# Editing a nanobody against a PQQ enzyme repeat protein

The target is a PQQ enzyme repeat protein from Planctomycetaceae, possibly just one domain of it.

Target sequence: MSGGFLDDNAFSDQRPRRADSYQITDLLFLGFNSRVLAMDRDTGALIWSWKAPKGRSSYVAVLVDDEQLFVSIDGYTYCLDPFSGDQLWFNGLKGFGYGLPTLATAEQHTNSAGAAEMRAREQRRRNNSAQ

Starting nanobody, numbered sequentially along the chain: QVQLQESGGGLVQAGGSLRLSCAASGHTDNLLLVGWFRQAPGKEREFVGAIILVKDSTSYADSVKDRFTISRDNAKNTVYLEMNNLKPEDTAVYYCAAAEKLARYPEPPKLYDYWGQGTQVTVSS

The predicted pose of the binder on its target:
């Protein structure tokens, strides 16, 4: 029985998608120990976990924008689907080293745990002169 | 592996009601989403509705909104599709499907990893 799968075009979607039964704002993302986790922010239930194929670090930076989840670990960069945890792309950034990144998009670079930590670490690294 | 079994299909007169069941067995602890689909002869498979198991959030296709209700009995690992005010155009084989992933929208069939065999619903005029 081939009852499961249709390609994107077989589902002739003549109407706008009607219901969004789960929204990006229902999720909490955690990055640490070479992993990214997604949890339901209301219940704490684990939705998915993802382990970076490349990169080993206790620190994992994450930034969510426009339904993309960007991840930086150990000099490697990934993009994940924030709902499923599927890896959408990877860039090893060969020759750029292993430094701690600041993640930003045109729309946002704050209010994620990773972005906040990156800014704090950058400030400490520069000089620890910020009050 | 997860196995899904639909039941409760049958013949019903227009305006009637029917409740379908989707019993899940096997390794069900990682399921996040259960969807209902239907396929009439000669037509493409159509999304009917879905439930997110983490918080019982439901969504429905416009053609069945206000007539169909999805619910579940967590103790029995069973999801229900209550169909009210049935119309001849609701005649189809109804499938339940389950996924271990969320997606932004529950409509694409490719989102679902596990499928039942289907149960026939026939609505006579």

Every structure here is predicted, and the effect of each edit is inferred from computation rather than measured.

## P106T

What does threonine do in place of CDR3's Pro106? The starting nanobody, our first template, has no reliably modelled position on the target, so the proline has no known partners.

The design scores level with the template, which stays. Its placement is just as uncertain.

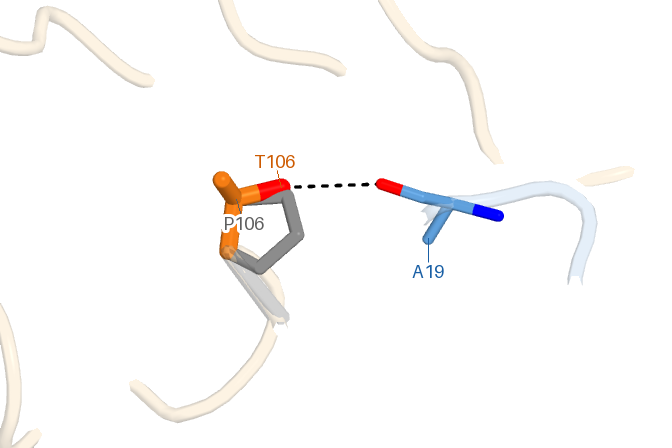
P106T near target Ala19, with the old binder overlaid on the new pose, the old side chain gray, the new one orange and target residues blue. In every panel, a dashed line is a polar contact in that particular model; the text goes by what most predictions agree on, which may be fewer bonds.

## I52V and E107Y

What about trimming Ile52 in CDR2 to valine and turning CDR3's Glu107 into tyrosine? Neither has contacts we can trust.

The pair far outperforms the template in silico and replaces it. A credible complex appears, with Val52 resting against Tyr22 in a target loop and Tyr107 grazing the same residue. Valine may fit better, or losing a negative charge may suit this acidic surface; the effects cannot be separated.

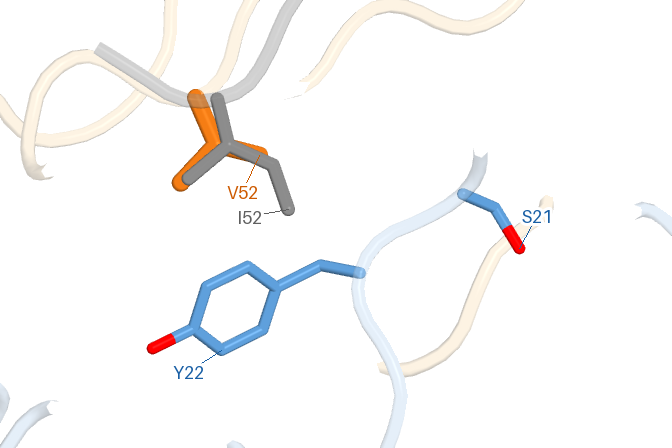
I52V with target Ser21 and Tyr22.

## V54Y and P109Y

How do tyrosines fare at binder positions 54 and 109? Val54 in CDR2 lies against the target's Tyr22, Asp40, Ala45 and Ile47, while Pro109 in CDR3 has no lasting contact.

This design scores below the template. Tyr54 hydrogen-bonds to target Asp40 but leaves Tyr22, and Tyr109 finds no partner. The nanobody moves, costing its Lys55 a salt bridge to target Asp42. The ring at 54 may be too bulky.

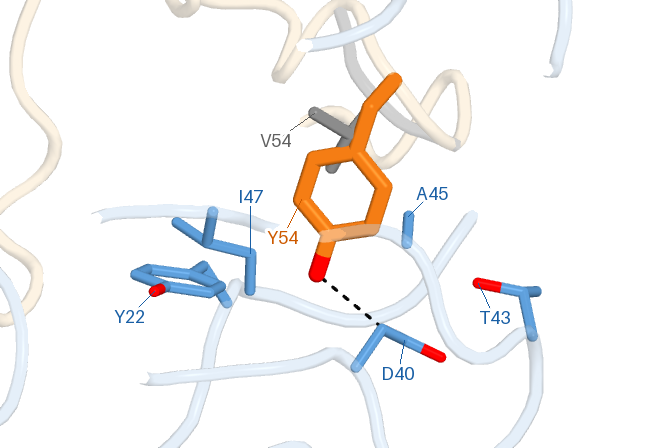
V54Y, with the old binder overlaid on the new pose, among target Tyr22, Asp40, Thr43, Ala45 and Ile47.

## L102G and P109E

What follows when CDR3's Leu102 becomes glycine and Pro109 becomes glutamate? The leucine nestles among target Tyr22, Ile47 and Phe83; the proline makes no consistent contact.

The result falls far below the template, with no dependable placement. Emptying that hydrophobic patch is the likely cause, though the added negative charge could contribute.

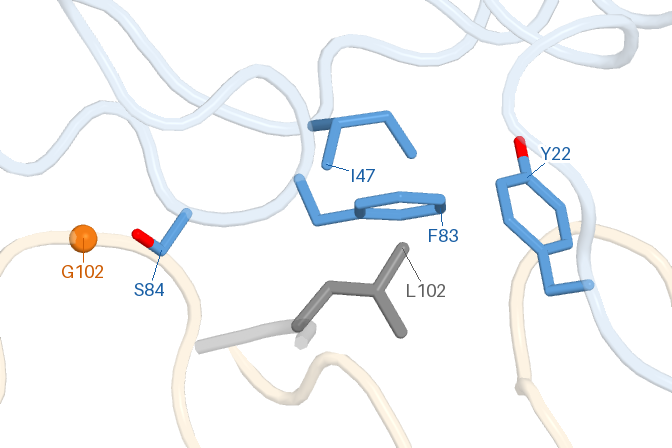
L102G, overlaid on the earlier pose, with target Tyr22, Ile47, Phe83 and Ser84.

## S57T and Y107R

How do threonine at binder position 57 and arginine at 107 compare? Ser57 in CDR2 leans on target Tyr22 and hydrogen-bonds to the backbone there and at Asp20. Tyr107 only brushes Tyr22.

Together they underperform in silico. Arg107 forms a salt bridge with target Asp20, but Thr57 lacks the backbone bonds, and binder Val54 slips off target Tyr22 and Ala45. Threonine's branch may sit awkwardly against this loop.

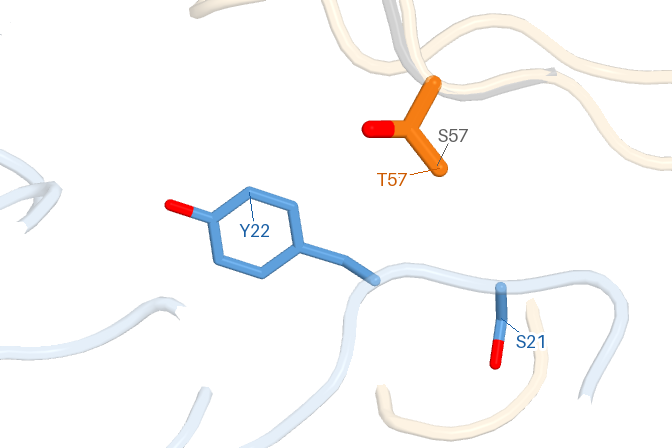
S57T, with the old binder overlaid on the new pose, beside target Ser21 and Tyr22.

## V52A and Y107F

What if the binder's Val52 shrinks to alanine and Tyr107 loses its hydroxyl? Both touch target Tyr22, the tyrosine only lightly.

The design scores far below the template. Ala52 still reaches Tyr22, while Phe107 meets target Arg15. In the altered pose, binder Val54 and Ser57 each lose an interaction with Tyr22. Alanine may be too small to brace that ring, though either edit could be responsible.

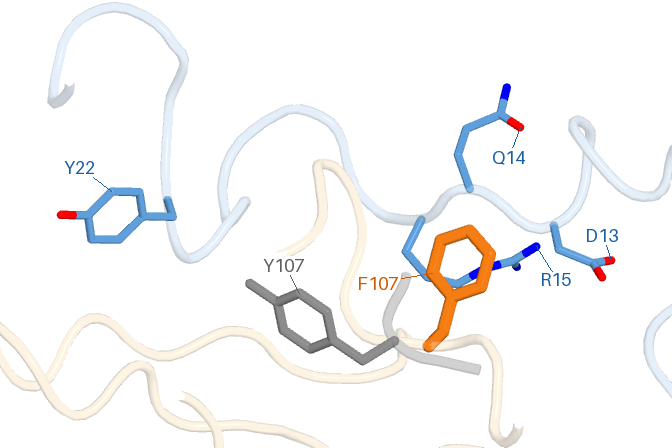
Y107F with target Asp13, Gln14, Arg15 and Tyr22.

## S57M and K101L

What happens with hydrophobic side chains at binder positions 57 and 101? Ser57 bonds to the target loop's backbone, and CDR3's Lys101 touches target Ser84 and forms a salt bridge with Asp86.

This pair underperforms in silico. Met57 lies along the loop without hydrogen bonds, and Leu101 holds no contact. Binder Arg104 gains a salt bridge to target Asp81, apparently too little to offset the lost polar interactions.

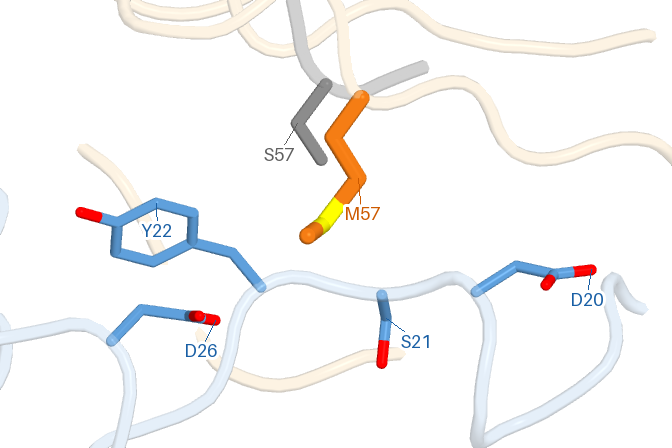
S57M with target Asp20, Ser21, Tyr22 and Asp26.

## L32G and T58G

What do glycines do at Leu32 in CDR1 and Thr58 in CDR2? The leucine contacts Ile47 on a target strand, and the threonine skims target Asp20 and Ser21.

The design lands far below the template, and its placement becomes unreliable. Those contacts seem too modest to explain this; the glycines may loosen the binder's loops.

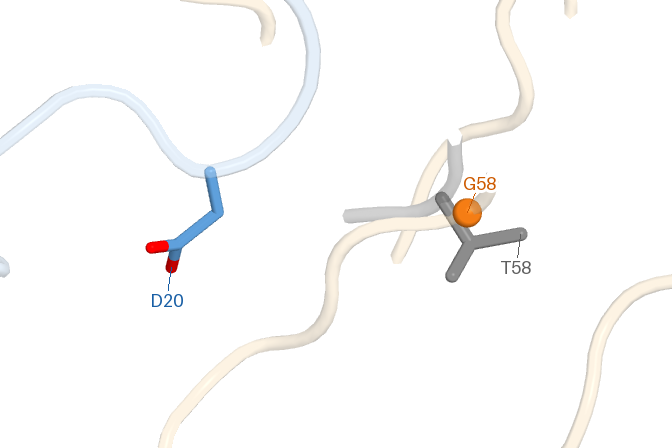
T58G with target Asp20.

## K110H

Does histidine at Lys110 make a difference? This CDR3 lysine has no persistent contact with the target.

The design roughly ties with the template, which is retained. His110 finds no partner either, so the position probably contributes little.

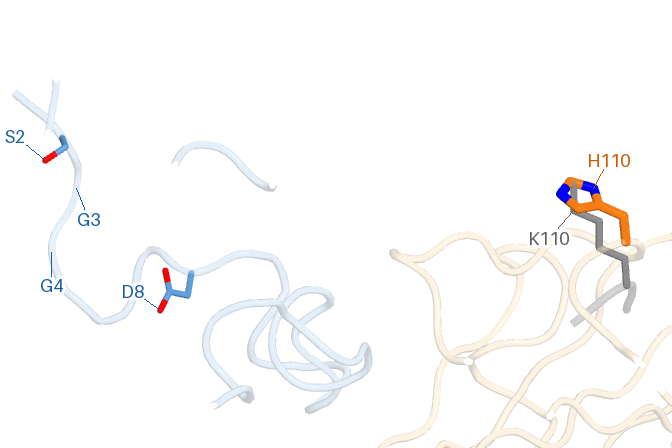
K110H with target Ser2, Gly3, Gly4 and Asp8.

## S57N

How does asparagine compare with the binder's Ser57? The serine touches target Tyr22 and bonds to the backbone of Asp20 and Tyr22.

It outperforms the template in silico and takes over that role. Asn57 keeps the Asp20 bond and still leans on Tyr22. Its amide may suit the exposed backbone, but the contacts do not explain the gain: the Tyr22 bond disappears, and binder Leu32 and Val54 lose packing as the nanobody resettles.

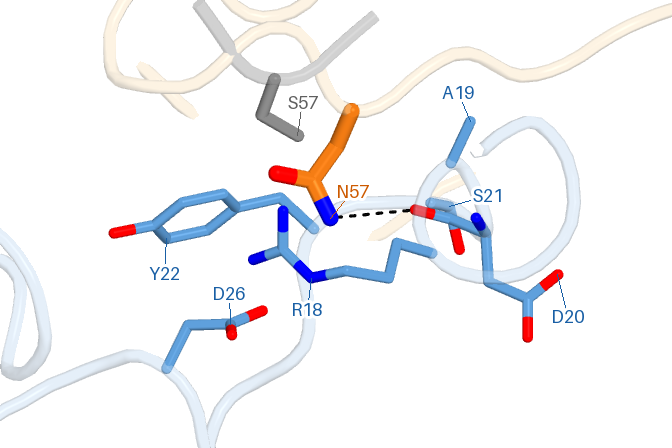
S57N with target Arg18, Ala19, Asp20, Ser21, Tyr22 and Asp26.

## K55R and N57S

What if CDR2's Lys55 becomes arginine while Asn57 returns to serine? The lysine lies against target Tyr22 and forms salt bridges with Asp26, Asp40 and Asp42. The asparagine bonds to target Asp20's backbone.

The combination scores below the template. Arg55 preserves the salt bridges, but Ser57 makes no backbone bond here. Undoing the previous gain could account for the drop, leaving arginine's role unclear.

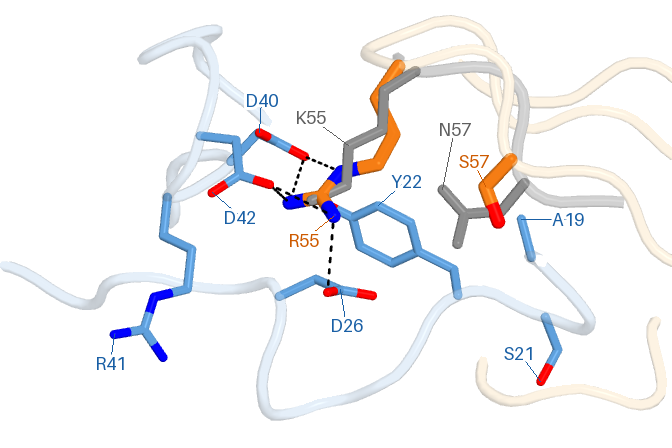
K55R and N57S with target Ala19, Ser21, Tyr22, Asp26, Asp40, Arg41 and Asp42.

## L102K

How does lysine fare in place of the binder's Leu102, which sits among target Tyr22, Ile47 and Phe83?

It underperforms badly in silico, and no trustworthy complex remains. This lone edit shows that the position matters, probably because burying a charge among hydrophobic side chains is costly.

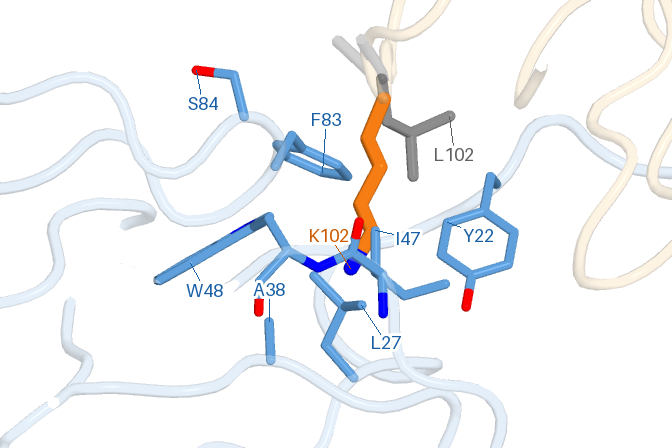
L102K, overlaid on the earlier pose, with target Tyr22, Leu27, Ala38, Ile47, Trp48, Phe83 and Ser84.

## R104Q and Y107F

What about glutamine for CDR3's Arg104 and phenylalanine for Tyr107? The arginine rests on target Phe83 and forms a salt bridge with Glu67. The tyrosine grazes target Ser21 and Tyr22.

The design scores about even, so the template stands. Gln104 keeps the packing and hydrogen-bonds to Glu67, suggesting that the charge is optional. Phe107 has no stable contact, and its tolerance here points toward V52A as the earlier problem, albeit on a different template.

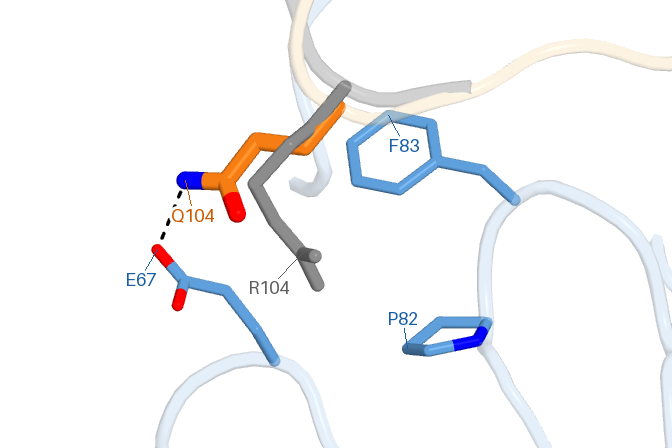
R104Q with target Glu67, Pro82 and Phe83.

## K55R and Y107H

How does arginine at binder position 55 fare alongside histidine at 107? Lys55 touches target Tyr22 and bridges the aspartate cluster, while Tyr107 sits at the fringe.

The pair underperforms in silico. Arg55 keeps the salt bridges and reaches target Thr43 but leaves Tyr22, and His107 makes no lasting contact. Slimmer lysine may fit better, although arginine is never tested alone.

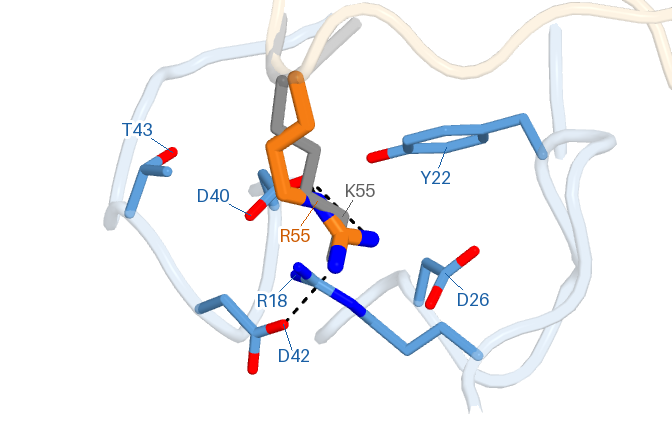
K55R with target Arg18, Tyr22, Asp26, Asp40, Asp42 and Thr43.

## L33I and S59N

What comes of changing CDR1's Leu33 to isoleucine and CDR2's Ser59 to asparagine? The leucine has no regular target contact, and the serine just reaches target Ser21.

This design scores above the template, and both edits are kept. Asn59 presses against Ser21 and hydrogen-bonds to it, while Ile33 stays off the interface. As the nanobody adjusts, its Val54 regains target Tyr22 and its Leu102 reaches target Leu27. Asparagine's longer reach is a plausible reason, but Ile33 could help indirectly.

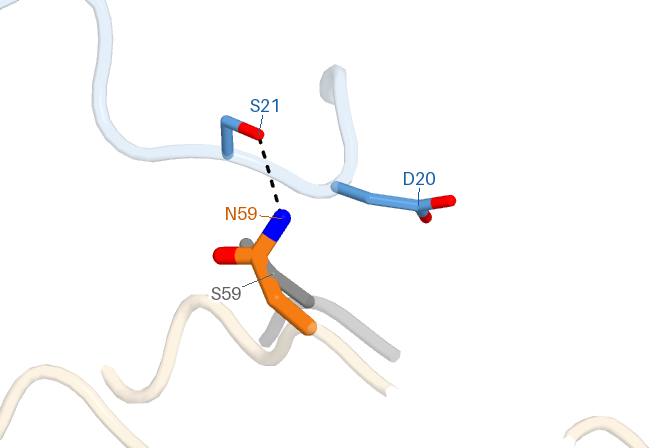
S59N with target Asp20 and Ser21.

## What this target wants

The best design carries L33I, I52V, S57N, S59N and E107Y. It far outperforms the start in silico and has a confidently predicted interface.

Final sequence: QVQLQESGGGLVQAGGSLRLSCAASGHTDNLLIVGWFRQAPGKEREFVGAIVLVKDNTNYADSVKDRFTISRDNAKNTVYLEMNNLKPEDTAVYYCAAAEKLARYPYPPKLYDYWGQGTQVTVSS

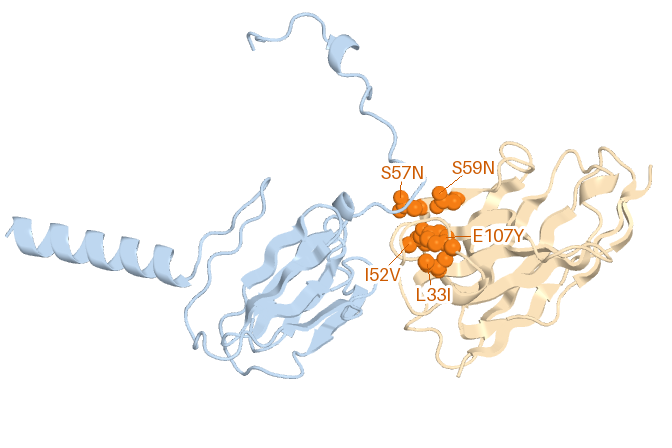
The final complex, with the target pale blue, the binder pale orange and side chains that differ from the start as orange spheres.

The predictions favor hydrophobic cover around the target's Tyr22: valines at binder positions 52 and 54, and above all Leu102, which also meets target Leu27, Ile47 and Phe83.

They also favor polar partners along the neighboring target loop. Binder Asn57 bonds to the backbone, now at Ala19, Thr58 pairs backbone to backbone with Asp20, and Asn59 bonds to Ser21.

The target's acidic residues take complementary side chains. Binder Lys55 serves Asp26, Asp40 and Asp42, despite target Arg18 nearby, and binder Lys101 serves Asp86. Binder Arg104 pairs with Glu67, though glutamine appears adequate.

The predictions most clearly disfavor lysine at binder position 102. With less certainty, since these edits came in pairs, they argue against alanine at 52, tyrosine at 54, arginine at 55, threonine or methionine at 57, leucine at 101, and glycine at 32, 58 or 102.